A minibinder for a GFA family protein from Bacilli

A tyrosine on a strand of our target, a GFA family protein from Bacilli, lies against a methionine and a glutamine from one helix of a 94-residue minibinder. From that ring we can find our way around the whole site.

Here is the target: MIKGNCLCGSVRYEIKEMKGPLVHCHCSFCRKAHSAAFSSNLSALKKDFVLIAGEEFLSSYEATNELSKDKKRYFCANCGSTLWHTKGSAPESMTFKMGCIEEFPDFDEQNFASYHIYRHSDKPWLKYEGLEEYGDTKQ

And here is the starting binder: GVDEAKLEALLQDPDMRNMARQILKQMVRHGFLPKDINEVSAESIAETVAGFSLEDRVQFFGDRADQPDLMTAFLQRIYEEMKARGESFEDLLQ

A model of the two together, with the target as the first chain:
């Protein structure tokens, strides 16, 4: 089982199978929803999703603009973690925000189309390539 | 039909063009298209996508699973460009 939880642990869920693709989205909606340079997303069928705990902490946001119309973005009301979104026009699927996935036991990148979208929307203060790299040194 | 303004917006974005290449690669890898790009045509791409189940549309199109016609047109244009440049699906599968 693929397992995810929000930052505070109140919302916990499991997914039997991810379908695809693995999408790194840099659009302004994703950047603002995550407060990050991009979101990382995988889609799955609703039938493969199980909410384990925290239904009372689920909250959602639905934008009224043409580009985000039909999307309902779910987050934890206690800690703010972005969890998944749904589209009314695709009611049988869900798109998971992969930052909250903690366990993915048979993950193989080759099983998914994987790509970045909307990098032309990047902000210069959110640079993520060409930076000096260090190992896992805490000192 | 296909919304030509949306199609042109996809075609102008290098990230979206790479998205289409990665989707074609996965369609070949999963047996929906032959490995030899010369055995593929615009018509066979359209027929393949028309035969997709909901699971297939989610697997290959994700958040765009509700737009199979737009995705078909986009895949066809990128396929034609790859073929014109002499590119192969084998190179993508590496």
């Amino acid at each position: 089982m693929i397992k995810g939880n929000c930052l505070c642990g109140s919302v916990r869920y499991e997914i039997k199978e991810m379908k695809g693709p693995l999408v790194h989205c840099h659009c302004s909606f994703c950047r603002k929803a995550h407060s990050a340079a991009f979101s990382s997303n995988l889609s799955a069928l609703k039938k493969d999703f199980v909410l384990i705990a925290g239904e009372e902490f689920l909250s959602s946001y639905e934008a009224t603009n043409e580009l985000s119309k039909d999307k309902k973005r779910y987050f934890c009301a206690n800690c703010g973690s972005t969890l998944w979104h749904t589209k009314g026009s695709a009611p049988e699927s869900m798109t998971f925000k992969m930052g909250c996935i903690e366990e993915f036991p048979d993950f193989d990148e080759q099983n998914f189309a994987s790509y970045h979208i909307y990098r032309h929307s990047d902000k210069p203060w959110l640079k993520y390539e060409g930076l000096e790299e260090y190992g896992d040194t805490k000192q | 039909g296909v919304d030509e303004a949306k199609l042109e917006a996809l075609l102008q974005d290098p990230d979206m063009r790479n998205m289409a290449r990665q989707i074609l690669k996965q369609m070949v890898r999963h047996g929906f298209l032959p490995k030899d790009i010369n055995e593929v045509s615009a018509e066979s791409i359209a027929e393949t996508v028309a035969g997709f189940s909901l699971e297939d549309r989610v697997q290959f199109f994700g958040d765009r699973a509700d737009q199979p016609d737009l995705m078909t047109a986009f895949l066809q244009r990128i396929y034609e460009e790859m073929k014109a440049r002499g590119e192969s699906f084998e190179d993508l599968l590496q």

Every structure and every shift in binding that we discuss comes from computation, with nothing measured at the bench.

Our tyrosine is the target's Tyr115, and the binder's second helix follows the stretch around it, from Gln110 to Arg119. The fourth helix covers another patch, around the target's Lys19, Ser43 and Leu45. The loop after that helix carries Asp63 and Asp66, which pair with the target's Lys71 and Lys87. Each design is built on, and compared with, the best one so far, which we call the current lead. At the outset, that is the starting binder.

We begin with F61W, which is predicted to be very harmful. Phe61, in the binder's fourth helix, only grazes the target's Pro21, and tryptophan does no more. Nearby, binder Glu55 loses its salt bridge and packing with target Lys19, and binder Val58 leaves target Ser43. The larger ring may disturb how the helix sits.

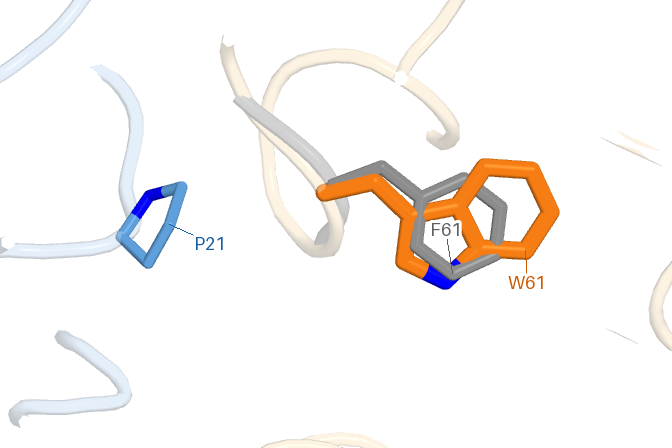
F61W beside the target's Pro21, with the old side chain in gray, the new one in orange and the target in blue. These views use one predicted model apiece and draw its polar contacts as dashes; only those that persist from model to model count as bonds in the text.

D63S is predicted to be harmful. In the binder's loop, Asp63 forms a salt bridge with the target's Lys71 and a hydrogen bond with its His85. Serine keeps only the backbone hydrogen bond to target Lys87, apparently lacking the charge and reach for the other partners.

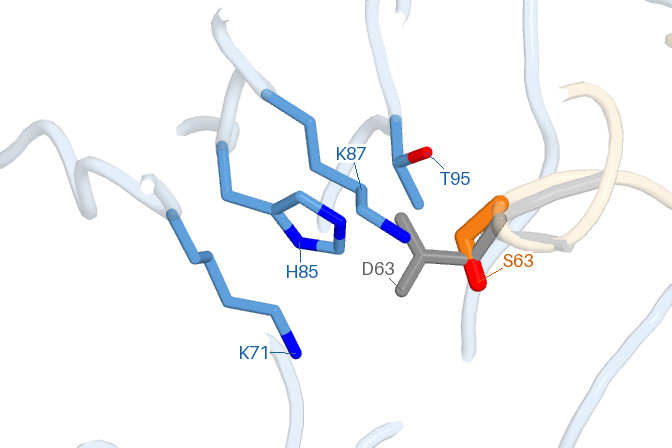
D63S among the target's Lys71, His85, Lys87 and Thr95.

For Q26N+E55D, the predicted effect is harmful. Both changes shorten a side chain by one carbon. Gln26, on the binder's second helix, hydrogen-bonds to the target backbone at Gln110 and Phe112, whereas asparagine merely rests against target Ala113. Binder Asp55 keeps the glutamate's contacts, so suspicion falls on position 26, though the pair cannot prove it.

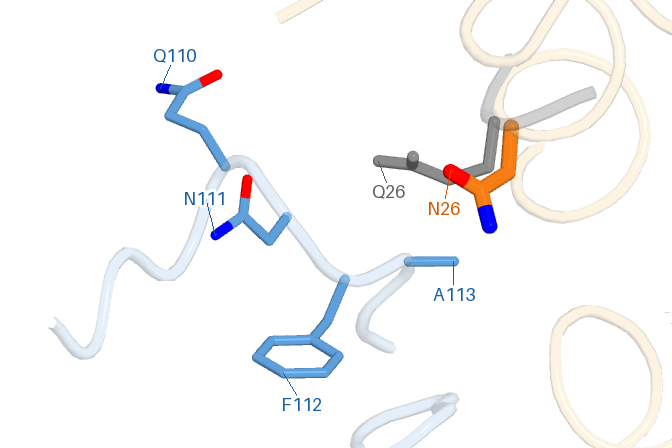
Q26N beside the target's Gln110, Asn111, Phe112 and Ala113.

In the binder's loop, D66F+Q67L is predicted to do harm. Phenylalanine still lies against the target's Ser89, but gives up the aspartate's hydrogen bond to it and the salt bridge to target Lys87. Leucine loses the glutamine's faint touch on that lysine, and binder Asp63 and Arg64 lose polar links too. Greasy side chains seem a poor match for this polar patch.

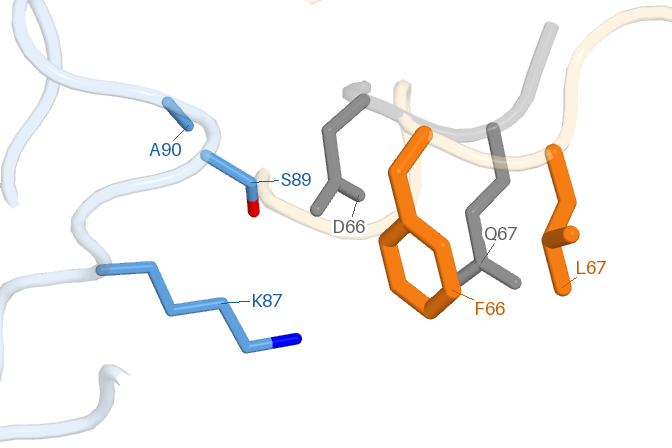
D66F+Q67L near the target's Lys87, Ser89 and Ala90.

M19V+F61W comes out as very harmful in the prediction. On the binder's second helix, valine still meets target Tyr115 as Met19 does, but neighboring Asp15 and Met16 lose packing along the target's His116 to Tyr118. The tryptophan again hardly reaches target Pro21. Since F61W does so much damage alone, we cannot say what the valine costs.

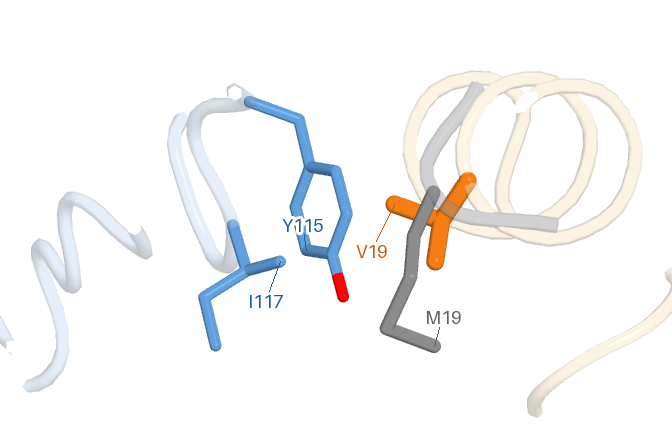
M19V next to the target's Tyr115 and Ile117.

With M19H+Q26Y, the prediction is severely harmful. Rings replace two flexible side chains on the second helix, one lying against target Tyr115 and the other bonding to the target backbone. This binder cannot be placed on the target with confidence, so we have no new contacts to explain the result.

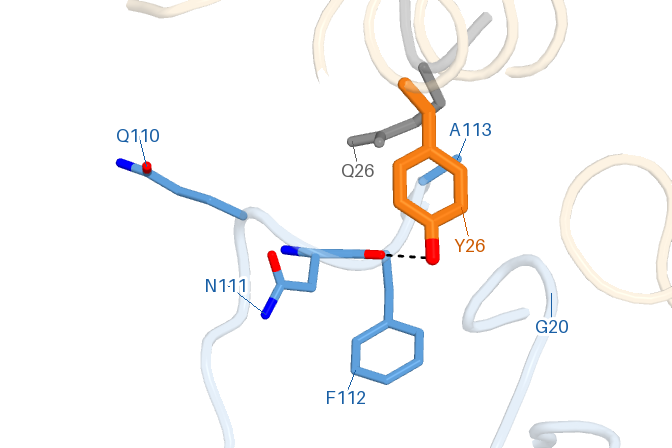
Q26Y with the target's Gly20 and Gln110 through Ala113.

Q59L is predicted to be harmless, with no real gain either. On the fourth helix, glutamine and leucine both lean on the target's Lys19, which suggests that the amide is dispensable. The current lead stays as it is.

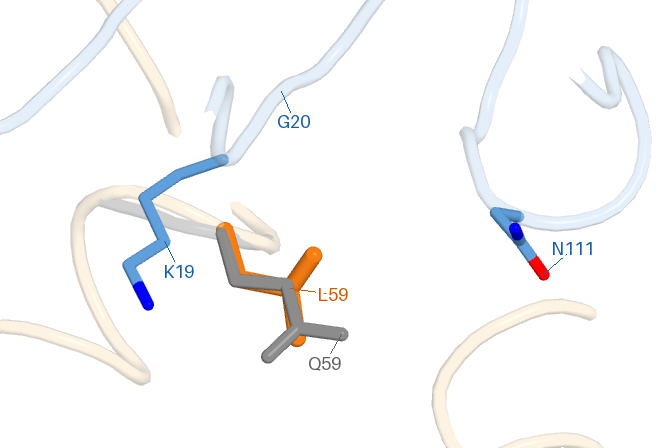
Q59L near the target's Lys19, Gly20 and Asn111.

Q22A+V58L is also predicted to be harmless, leaving things about level. On the second helix, alanine reduces the glutamine's packing against target Tyr115 to a light touch. On the fourth, leucine keeps the target's Lys19 and Leu45 but trades its Ser43 for Ser93. New hydrogen bonds from binder Gln59 and Asp63 may offset any losses. We do not carry this design forward.

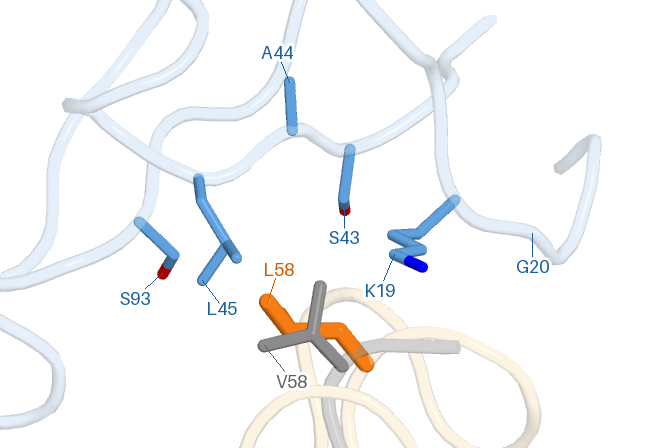
V58L among the target's Lys19, Ser43, Leu45 and Ser93.

Now take Q22A+R64M, predicted to be very harmful. Methionine cannot reproduce the hydrogen bond from Arg64, in the binder's loop, to target Tyr118, and alanine offers target Tyr115 less surface. No reliable bound arrangement emerges. Because Q22A is tolerated alongside V58L, losing the arginine is the likelier cause, but that is an inference.

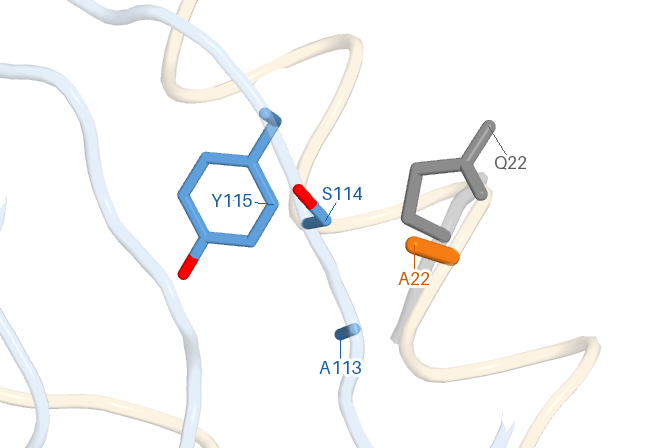
Q22A, laid onto the earlier design's pose, beside the target's Ala113, Ser114 and Tyr115.

M16W is a harmful change, according to the prediction. Tryptophan keeps the methionine's packing against the target's Ile117 and Tyr118, and even adds a hydrogen bond to that tyrosine. Farther along the second helix, however, binder Gln26 loses its bonds to the target backbone. Bulk at one end of the helix may shift the other.

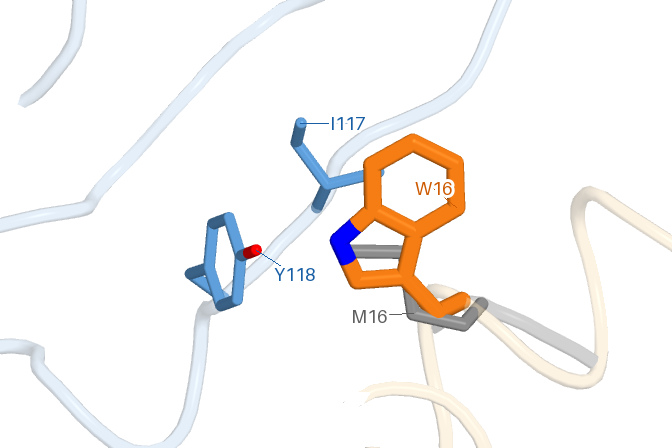
M16W against the target's Ile117 and Tyr118.

I23V+L54W is predicted to be harmful. On the second helix, valine skims the target's Ala113 and Tyr115 just as isoleucine does. On the fourth, tryptophan keeps the leucine's contact with target Glu92 but exchanges target Leu45 for Ala90, while binder Val58 and Gln59 lose some packing. The ring may unsettle that helix, although neither change is tested alone.

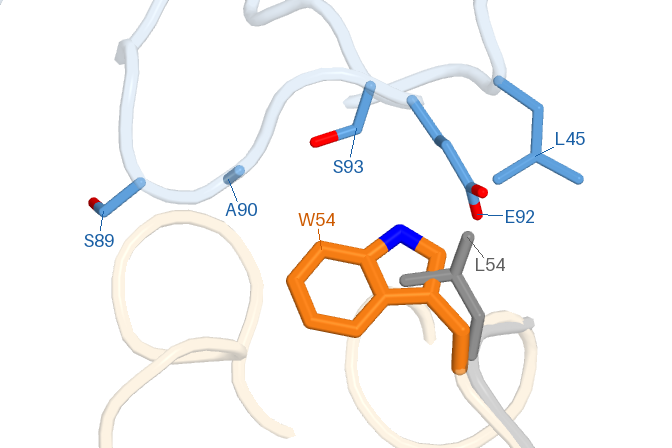
L54W among the target's Leu45, Ala90 and Glu92.

M16V+Q22A is predicted to be helpful. Both side chains on the second helix shrink: valine gives up the methionine's hold on the target's Ile117 and Tyr118, and alanine only brushes its Tyr115. An unfavorable approach between binder Asp66 and target Asp70 disappears, but it also disappears in designs that fare worse. The contacts do not explain the gain, and the credit belongs to the pair. This becomes the current lead, and both changes carry forward.

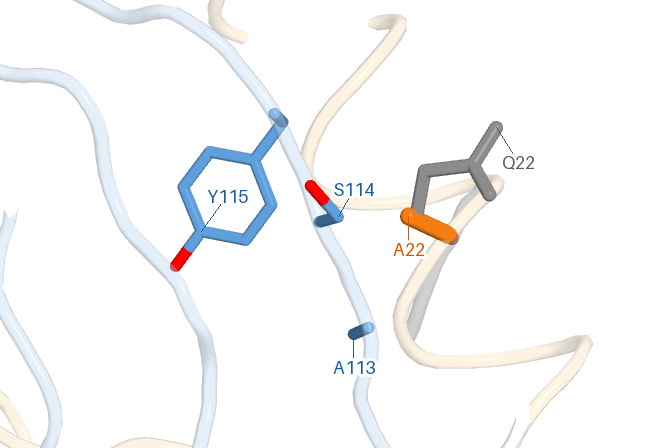
Q22A beside the target's Ala113, Ser114 and Tyr115.

On that background, H30K has a helpful predicted effect. His30, on the binder's second helix, scarcely reaches the target's Asn111, whereas lysine settles against it. Binder Gln26 moves a hydrogen bond from the backbone of target Phe112 to that of Asn111, and binder Ala22 closes on target Tyr115, though binder Arg29 loses a bond to target Gln110. The long, flexible chain plausibly seats the helix better. H30K joins the current lead.

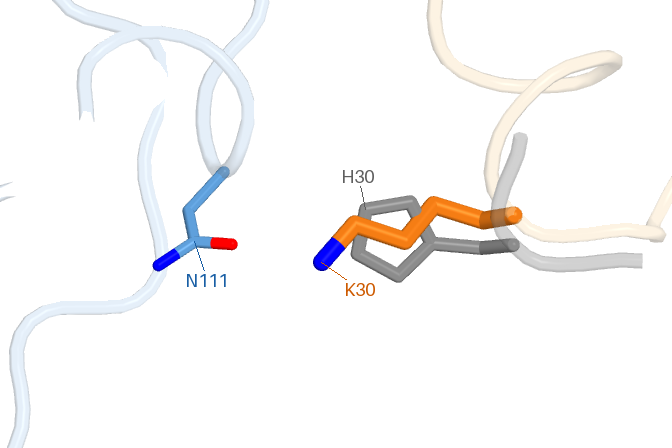
H30K next to the target's Asn111.

E55Y is predicted to be strongly harmful. In the current lead, Glu55 on the fourth helix lies against the target's Lys19 and Leu45, and tyrosine keeps only the lysine. Losing that packing, along with a negative charge near a positive one, may account for the damage.

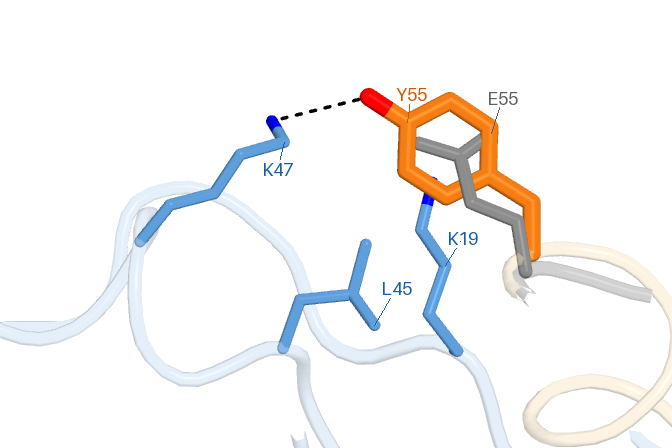
E55Y near the target's Lys19, Leu45 and Lys47.

The prediction for M19L+V58L is harmful. Binder Leu19 touches the target's Tyr115 and Ile117, as the methionine does, and binder Leu58 again swaps target Ser43 for Ser93. Some packing is gained elsewhere, but binder Asp15 and Arg64 lose their hydrogen bonds to target Tyr118, and binder Ala22 slips off Tyr115. Even conservative changes appear able to alter the fit.

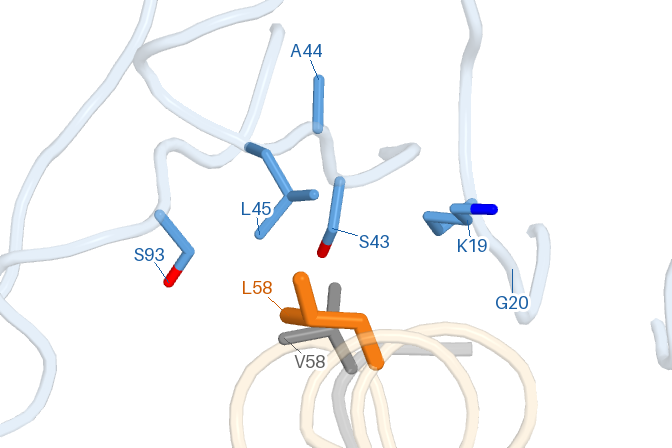
V58L with the target's Lys19, Ser43, Leu45 and Ser93.

V58W is predicted to do great harm. The binder's valine nestles among the target's Lys19, Ser43 and Leu45. Tryptophan keeps only the serine and reaches toward the target's Ala90 and Ser93, while binder Met19 and Leu54 lose some packing. The space seems too small for a double ring.

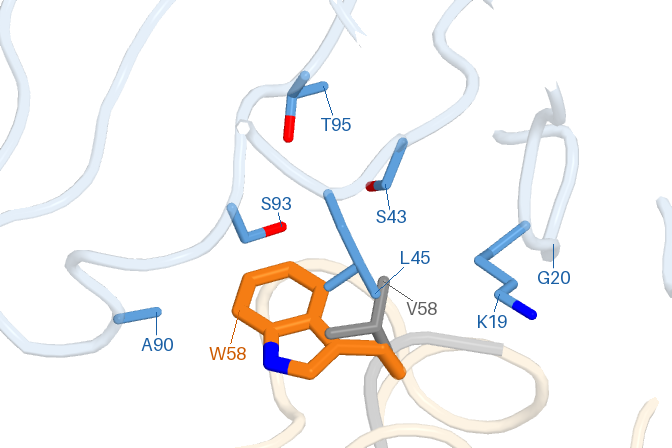
V58W among the target's Lys19, Ser43, Leu45, Ala90 and Ser93.

For M19Q+F61L, the predicted outcome is very harmful. Glutamine stays on the target's Tyr115 and adds a hydrogen bond, but loses the methionine's contact with target Ile117. Leucine, like phenylalanine, only grazes target Pro21. The cost could lie in lost hydrophobic packing, or in a role for Phe61 within the binder's own fold; this design cannot separate them.

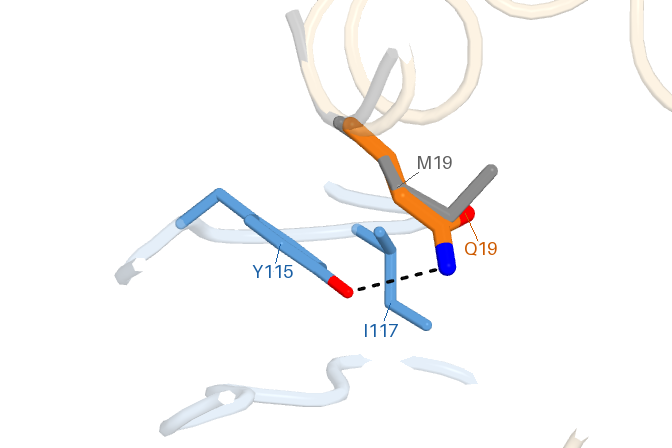
M19Q against the target's Tyr115 and Ile117.

G62A is predicted to be highly harmful. Gly62, in the loop after the binder's fourth helix, sits lightly by the target's Gly20, Pro21 and Ser43. The added methyl presses on that proline, and contacts from binder Met19, Val58 and Arg64 fall away. Glycine may allow a close approach, or a backbone turn, that alanine resists.

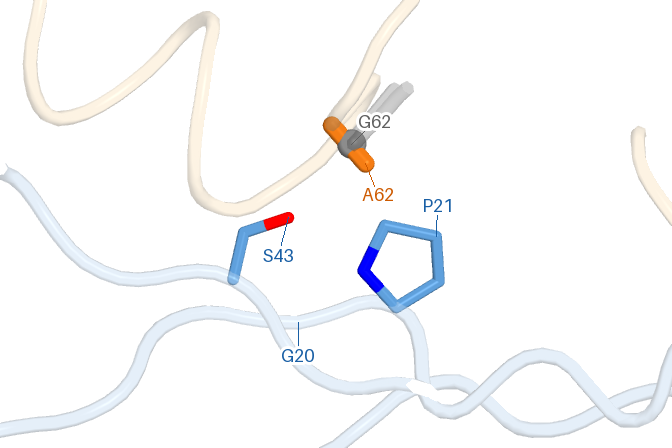
G62A beside the target's Gly20, Pro21 and Ser43.

The best design overall is therefore M16V+Q22A+H30K. It is predicted to bind far better than the starting binder, and its interface is modelled with confidence.

Here is its sequence: GVDEAKLEALLQDPDVRNMARAILKQMVRKGFLPKDINEVSAESIAETVAGFSLEDRVQFFGDRADQPDLMTAFLQRIYEEMKARGESFEDLLQ

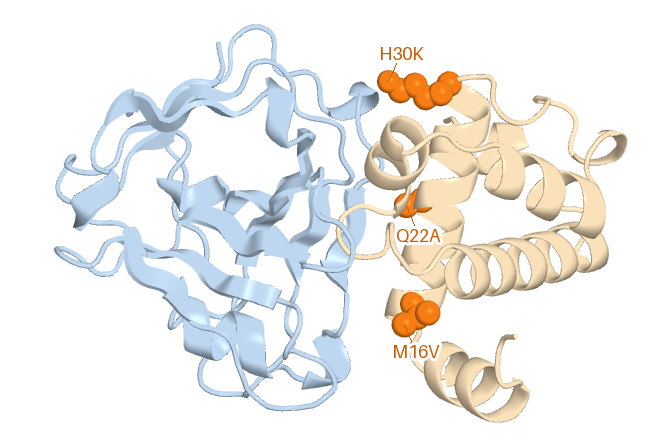
The whole final complex, with the target in pale blue, the binder in pale orange and the side chains of M16V+Q22A+H30K as orange spheres.

So what does this target want? Along the binder's second helix, the predictions favor a flexible, hydrophobic Met19 against the target's Tyr115 and Ile117, a Gln26 long enough to bond to the target backbone, and Lys30 reaching target Asn111. They favor the smaller Val16 and Ala22 as a pair. Binder Asp15 and Arg29 hold the target's Arg119 and Gln110, though neither is varied, and the evidence for Met19 and Gln26 comes only from combined changes.

On the fourth helix, the predictions favor a compact Val58 and the acidic Glu55 against the target's Lys19 and Leu45, with binder Leu54 and Phe61 retained and either glutamine or leucine at position 59. In the loop, they favor tiny Gly62, then Asp63 and Asp66 facing the target's lysines, and Arg64 bonding to target Tyr118. They argue against stripping those loop charges, and against bringing in large aromatic side chains at the positions tried, where a new local contact often comes with losses elsewhere in the interface.